# Fitting a minibinder to a Flammeovirga N-acetyltransferase domain

Our target came from a Flammeovirga N-acetyltransferase domain-containing protein: MGYITIKVKTTYLEVKNNQVSQFSFPAKATILSWQPQDYKEYLKVYRAVGDAWGWTGSTLLETAILEERIHSKNRLFYLLQLEGETAGFIEYVIGDDASAEVLYFGLTPKFIGKKLGLPFLSKTMKTLFDTFDLNKIWLHTCEYDHPSAIKNYEKVGFEVIKEELVEEPYDEQYLEDFKKKYHE

Our starting binder was this 70-residue helical design: SEEAKRIKSELFDFLRRHGIDLSEEDRKLLKQVRALLYKSDSDSDVRRAQELFERLKDMHRRHQAAAAAQ

Folding the sequences together gives this model.
Amino acid sequence: MGYITIKVKTTYLEVKNNQVSQFSFPAKATILSWQPQDYKEYLKVYRAVGDAWGWTGSTLLETAILEERIHSKNRLFYLLQLEGETAGFIEYVIGDDASAEVLYFGLTPKFIGKKLGLPFLSKTMKTLFDTFDLNKIWLHTCEYDHPSAIKNYEKVGFEVIKEELVEEPYDEQYLEDFKKKYHE
Amino acid sequence: SEEAKRIKSELFDFLRRHGIDLSEEDRKLLKQVRALLYKSDSDSDVRRAQELFERLKDMHRRHQAAAAAQ
């Protein structure tokens, strides 16, 4: 099974500090600041979350390039843990324009659908706004991500600002499986 | 100034590592540090910002130690 590059509908969203919705954070959950030691540690978590969604952004990079990026000072990583088990992660990129991008965000399959994602996202976003002087946080999501992604981001306070077609590499088998699961 | 740039870099590294764990008291002191460092260029304000940043680091460390003892 190979990778192909396709044009995917991609939606861009942003939120300002005073627009972030708050959610009750589960008592058994913990958010940890995380600095991956090397690309192997990073990819273990990245794949645990992203494989279910066909993520290729970090897995297709040369290891030297990935190693340089995960150690960049403008990248922040957080883990979500429940009772010591890693349930998800979020990766932010702090820009030099008073913005931050949610580059990757997700839960492992075991923890999807347990009302953990929005509290995790909201709490880390509030932390960034409260500790850095940011004007906005933004992200993009495409049609092959979770079908509820845009609605969930809107619940946190994100607003759609544009849509466009973006070329992305995908595993052909992932695309076939996605269409079967979500076109019914 | 070079001193202000160095302190800004150190503050950014501190916030990257510890921002999720700051208490309300820590955040109040952080606001003072940022005001002196980003809204003034005087050497005395930079020196004062450094002093308050050292206090912020000490106060955060004490809050973390107290939390671990709970």
């Amino acid at each position: 099974m190979g990778y192909i590059t396709i044009k995917v509908k991609t939606t861009y969203l942003e939120v300002k500090n005073n627009q972030v919705s708050q959610f009750s954070f589960p008592a058994k959950a913990t958010i940890l600041s995380w600095q991956p030691q090397d690309y192997k540690e990073y990819l273990k978590v990245y794949r645990a979350v992203g494989d279910a969604w066909g993520w290729t952004g970090s897995t297709l990079l040369e290891t030297a390039i990935l190693e340089e990026r995960i150690h960049s000072k403008n990248r922040l990583f957080y883990l979500l843990q429940l009772e010591g088990e890693t349930a998800g992660f979020i990766e932010y990129v702090i820009g030099d324009d008073a913005s931050a991008e949610v580059l990757y965000f997700g839960l492992t399959p075991k923890f999807i659908g347990k009302k953990l994602g929005l509290p995790f996202l909201s709490k880390t976003m509030k932390t960034l706004f409260d500790t850095f002087d940011l004007n906005k946080i933004w992200l993009h999501t495409c049609e092959y991500d979770h079908p509820s992604a845009i609605k969930n981001y809107e619940k946190v306070g994100f607003e759609v600002i544009k849509e466009e077609l973006v070329e992305e590499p995908y595993d052909e088998q992932y695309l076939e499986d996605f269409k079967k699961k979500y076109h019914e | 100034s070079e001193e202000a740039k160095r302190i800004k870099s150190e503050l950014f590294d501190f916030l990257r590592r510890h921002g999720i764990d700051l208490s309300e008291e820590d955040r109040k002191l952080l606001k003072q540090v940022r005001a002196l460092l980003y809204k003034s260029d005087s050497d005395s304000d930079v020196r004062r910002a450094q002093e308050l940043f050292e206090r912020l680091k000490d106060m955060h460390r004490r809050h973390q130690a107290a939390a671990a003892a709970q």

The site on the target combined strand residues, including I31, S33, L76, Y78 and I94, with a loop around K73 and a helix running through T127 and T131 toward F132 and D133. The binder faced it with helix 1 and part of helix 2. Every structure and binding effect here was computed, and none was measured.

In each round, a script made one or two swaps in the best design so far, which we'll call the template. Swaps always refer to the binder.

## The strand at S33 and the loop at K73

We began with I7L+D21Y, which improved the predicted affinity and became the template. Position 7 had no steady target contact with either residue, and neither did D21. The new tyrosine, though, lay against the target's S33 and hydrogen-bonded to its backbone, while binder R27 gained a salt bridge to target D130. Tyrosine looked the likelier contributor, but the swaps came together.

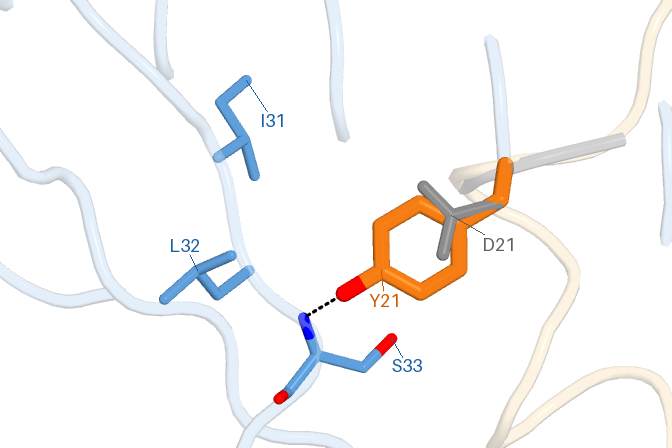
D21Y beside target I31, L32 and S33, with the old side chain in gray, the new one in orange and target residues in blue. Throughout, dashed lines are the polar contacts of just the one model drawn; the text counts only contacts that most of the models share.

With D13L, predicted binding was preserved, and the template stayed. The aspartate in helix 1 had only grazed the target's K73, and leucine made no steady contact, so there was apparently little to lose.

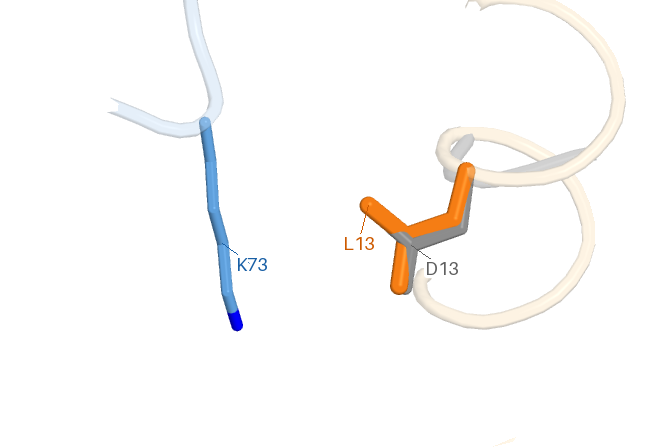
D13L near target K73.

Relative to the template, R16I+R34M was expected to bind far worse. R16, in helix 1, had hydrogen-bonded to target Q35 and the backbone of K73 and R75, and rested on L76. R34, in helix 2, had leaned on target F132. The variant could not be placed on the target with confidence. Isoleucine cannot supply those side-chain hydrogen bonds, but either swap could have mattered.

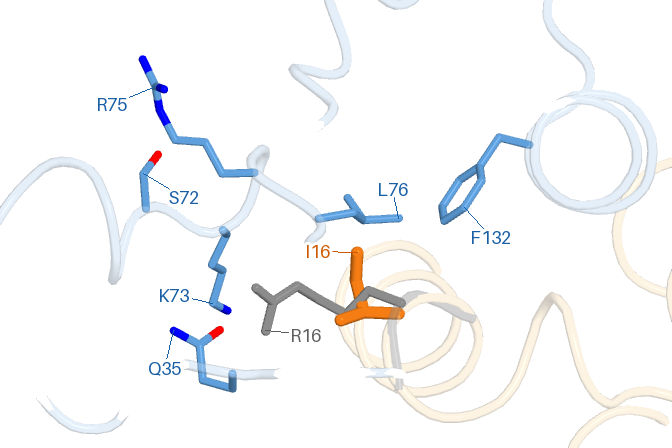
R16I, laid onto the earlier design's pose, among target Q35, K73, R75 and L76.

## The target helix and the groove beside L76

Put simply, L30F made the modelled binder hold less tightly, and it was dropped. Leucine and phenylalanine both sat against the target's T131 from helix 2, and binder R34 even gained a hydrogen bond to that residue's backbone. The ring may have been too bulky, though the contacts did not explain the loss.

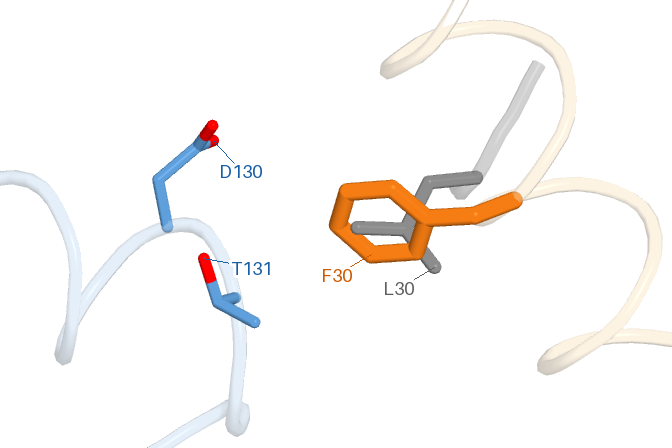
L30F beside target D130 and T131.

The R17E+I20Y form performed far worse than the template in the prediction. In helix 1, R17 had bonded to target S33 through its own backbone, and I20 had nestled among target I31, Y78, T124 and T127. The variant had no reliable bound position. Tyrosine might have overfilled that snug spot, although the charge reversal at 17 could also have contributed.

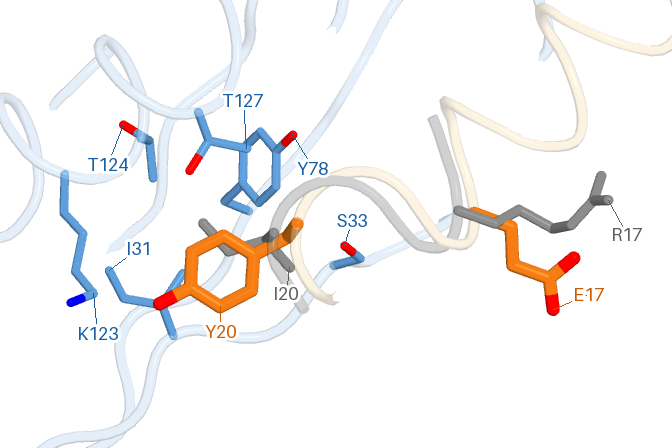
R17E+I20Y with target I31, S33, Y78, T124 and T127.

Next came R16K, which raised the predicted affinity and became the template. Lysine gave up the hydrogen bond to target Q35, kept L76 and the backbone bonds to K73 and R75, and added one to the backbone of S72. Its compact charged tip plausibly suited that cluster of carbonyl oxygens better than arginine's broad, flat one. Binder S9 and F12 also gained contacts with target K73.

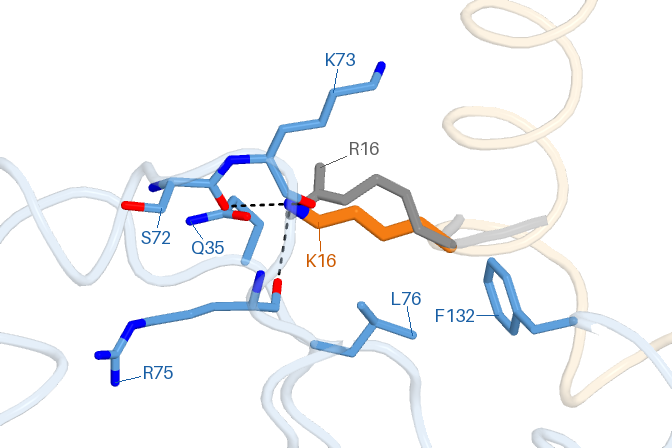
R16K among target Q35, S72, K73, R75 and L76.

In the R17K+R34P mutant, computed binding was diminished, so we kept the template. Lysine retained the main-chain bond to target S33. Proline, however, lost arginine's hydrogen bonds to the backbone of target D130 and T131 and its contact with D133. Proline also tends to disrupt helices, making it the stronger suspect of the pair.

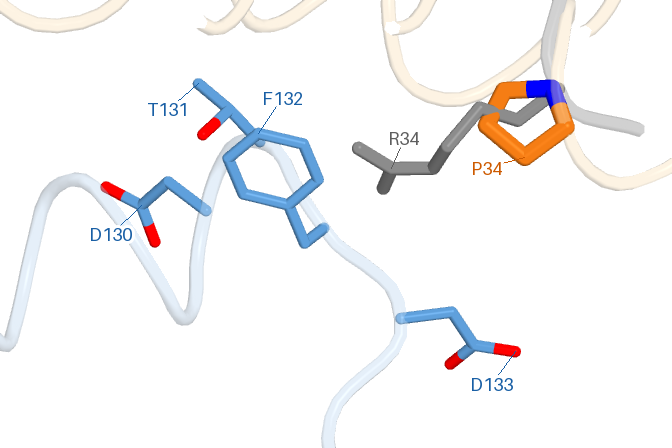
R34P near target D130, T131, F132 and D133.

Compared with the template, G19D was predicted to bind worse and was left behind. Glycine in helix 1 had just brushed target T127 and T131. Aspartate pressed against both and hydrogen-bonded to Y78, but binder I20 lost target T124, and R27 traded its salt bridge with D130 for hydrogen bonds. Perhaps burying a charge in this tight space cost more than the new contacts repaid.

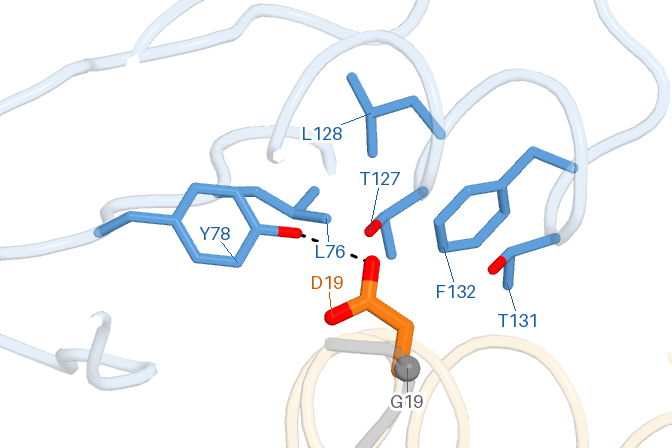
G19D among target Y78, T127 and T131.

R17Q+I20S made the binder stick far less tightly in the model, and it too was dropped. No dependable bound arrangement emerged. Serine is small and polar, so it would probably leave isoleucine's space between target I31, Y78, T124 and T127 unfilled. Once again, though, position 17 had changed alongside it.

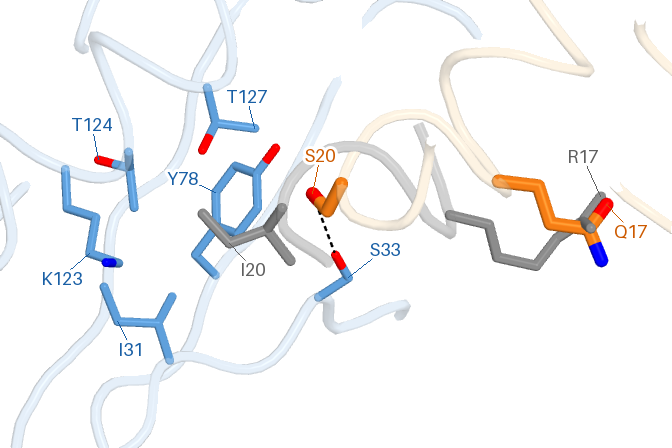
R17Q+I20S with target I31, S33, Y78, T124 and T127.

## Polar contacts around the rim

Against the target, D13R+K16A was predicted to perform far worse than the template. By now, binder D13 formed a salt bridge with target K73, and arginine put a like charge there instead. Alanine still touched target L76 but lost lysine's bonds to the loop backbone. Binder S9 and F12 also lost contacts with K73. Both repulsion and missing hydrogen bonds could have been at work.

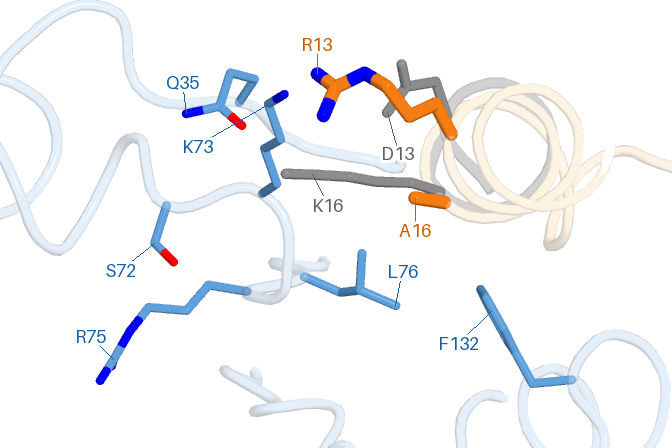
D13R+K16A beside target S72, K73, R75 and L76.

S9E+R34G sharply weakened the predicted affinity and was discarded. Glutamate in helix 1 replaced serine's hydrogen bonds to target K73 with a salt bridge. Glycine, with no side chain, lost arginine's hold on the end of the target helix and only skimmed T131. Binder F12 also slipped off target I94, and R17 lost its bond to S33. Whatever the salt bridge offered, it did not rescue the pair.

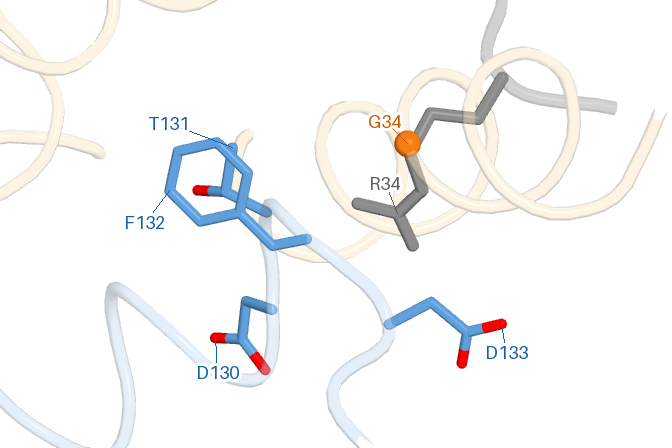
R34G near target D130, T131, F132 and D133.

With Y21F, modelled binding was greatly diminished, and the tyrosine stayed. This swap removed just a hydroxyl group. The hydrogen bond to the target's S33 backbone vanished, and the ring made only glancing contact with I31 and S33. We can infer that the hydroxyl anchored the ring at the strand, which also supports D21Y as the useful part of the first round.

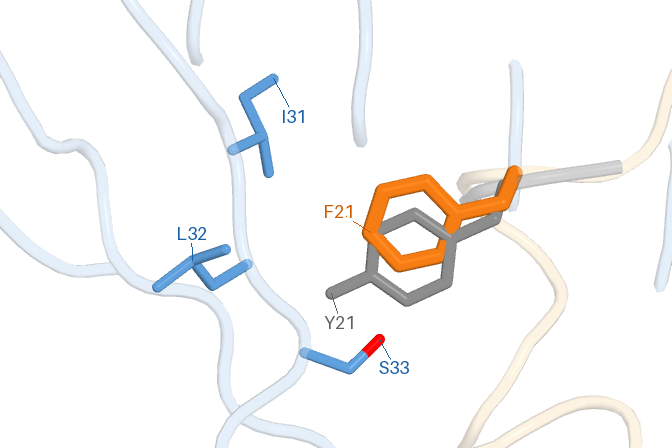
Y21F beside target I31, L32 and S33.

## Around T131 and F132

Relative to the template, L15Y+L30V was expected to bind worse and was not kept. L15, in helix 1, had rested on target T131 and F132. Tyrosine kept both, reached L76, and hydrogen-bonded to T131 and the backbone of T127. Valine still touched T131. However, binder S9 and K16 lost hydrogen bonds to target K73, and F12 lost I94, suggesting that the large ring had nudged helix 1 out of place.

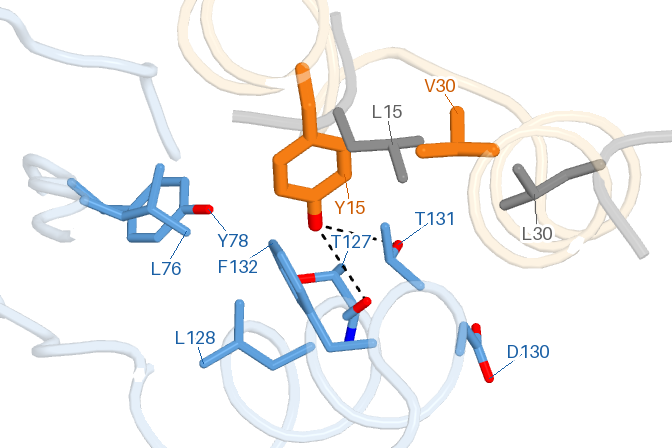
L15Y+L30V among target L76, T127, T131 and F132.

L15N+L30V made the binder stick more tightly in the prediction, and it became the template. Asparagine, close to leucine in size, kept target T131 and F132 and added a hydrogen bond to the T131 backbone. Valine stayed on T131, and binder E24 gained a salt bridge to target K126, though E24 and R27 each also neared a like charge. Since the previous round shared V30, asparagine was favored over tyrosine at 15. Valine's own contribution remained unknown.

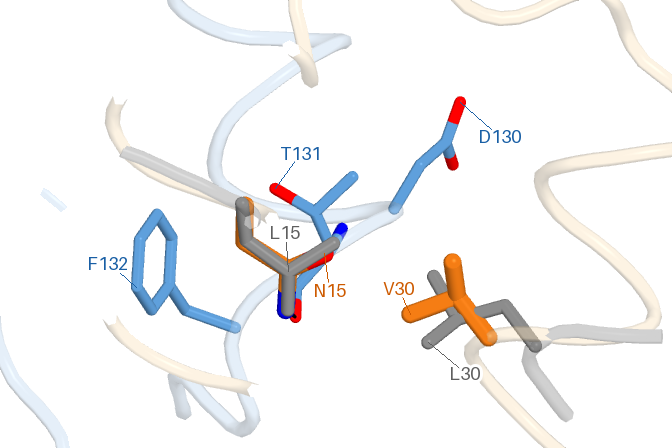
L15N+L30V beside target D130, T131 and F132.

The F12L form fell below the template in predicted binding and was dropped. From helix 1, phenylalanine had spanned target K73, N74, I94 and F132, whereas leucine reached only F132. Binder S9 and D13 also lost their bonds to K73. The broad ring probably both covered this patch and helped seat its neighbors against the loop.

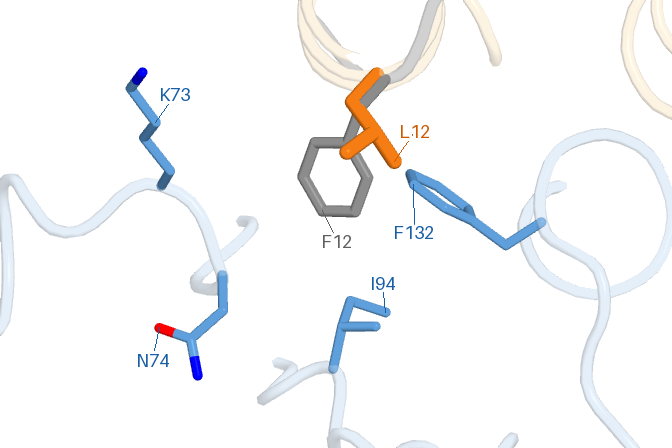
F12L among target K73, N74, I94 and F132.

Y21F+R34W greatly weakened the computed affinity, leaving the template in place. Phenylalanine again lacked the bond to target S33, and now lay against L32. Tryptophan kept a hydrogen bond to the target's T131 backbone but lost arginine's contacts with D130, F132 and D133. Because Y21F alone had already caused a large drop, this told us little about tryptophan.

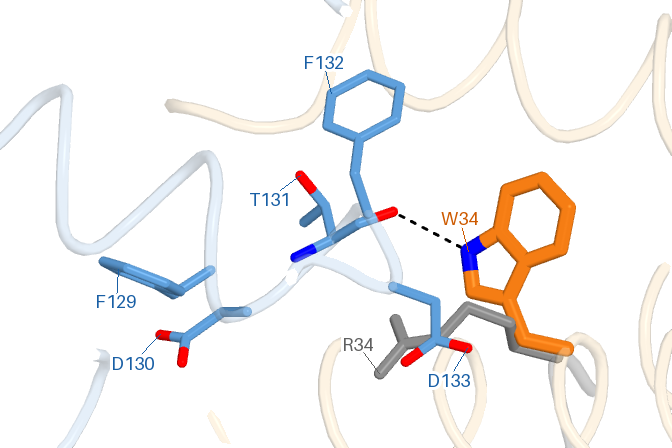
R34W near target D130, T131, F132 and D133.

## The exposed charges at K73, K126 and D130

With S9D+R27I, predicted binding was preserved, and the template was unchanged. Aspartate kept only the main-chain bond to target K73. Isoleucine in helix 2 still touched target D130 but lost arginine's salt bridge to it and hydrogen bond to T127. Binder E24 also lost its salt bridge to target K126. Like-charge encounters disappeared too, so the gains and losses may have cancelled.

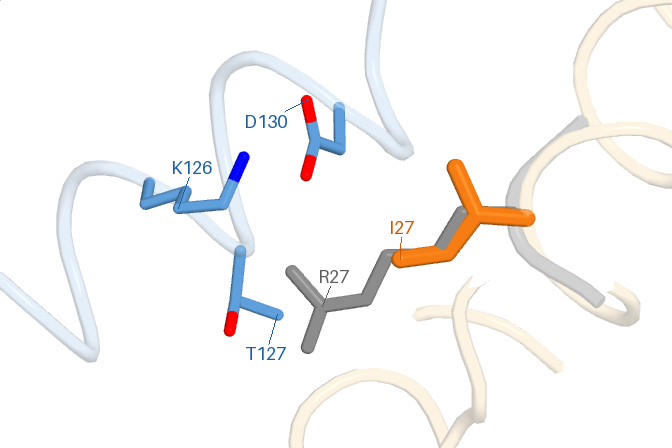
R27I beside target K126, T127 and D130.

Set beside the template, S9D+R55E was expected to bind about the same and was not adopted. Aspartate made only faint contact with target K73, where serine had hydrogen-bonded. Position 55, in helix 3, had no steady target contact before or after. Serine's bonds therefore seemed dispensable.

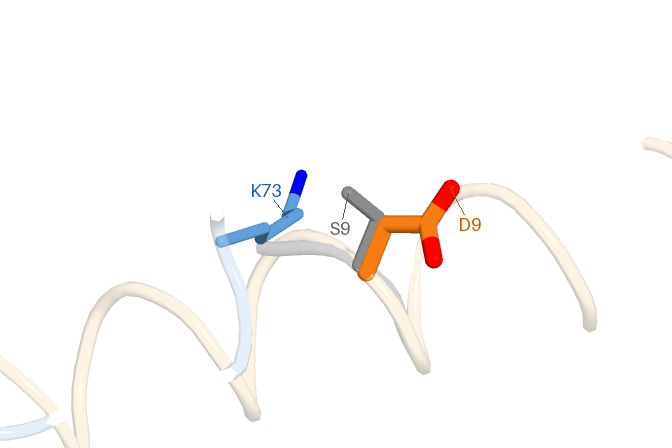
S9D near target K73.

## What this target wants from a binder

The best design overall carried I7L+L15N+R16K+D21Y+L30V. It was predicted to bind far better than the start, with a confidently modelled interface.

Its sequence was: SEEAKRLKSELFDFNKRHGIYLSEEDRKLVKQVRALLYKSDSDSDVRRAQELFERLKDMHRRHQAAAAAQ

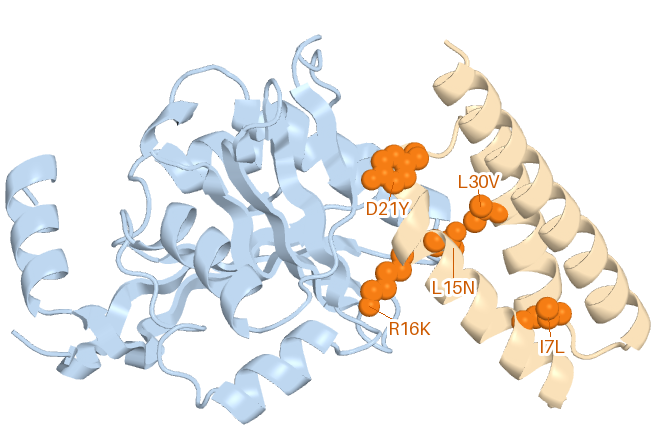
The whole final complex, with the target in pale blue, the binder in pale orange and side chains that differ from the start as orange spheres.

The predictions favored a binder whose side chains met the target's exposed backbone. That meant lysine at 16 for the loop from S72 to R75, and tyrosine at 21, hydroxyl included, for the strand at S33. Asparagine at 15 did a similar job at target T131, in partnership with valine at 30. Arginine at 34 gripped the end of that same target helix and looked worth keeping, although it was never swapped alone.

For packing, the predictions favored a broad aromatic ring at binder position 12, over target I94 and F132. They also pointed to isoleucine at 20, between the target's strands and helix, with the caveat that position 17 always changed with it.

They argued against bulky rings at binder positions 15 and 30, aspartate in place of G19, and possibly a positive charge at 13, facing target K73. Positions 9, 13, 27 and 55 each tolerated some change. Extra contacts and salt bridges were no guarantee of better predicted binding, especially when the rest of helix 1 lost some of its hold.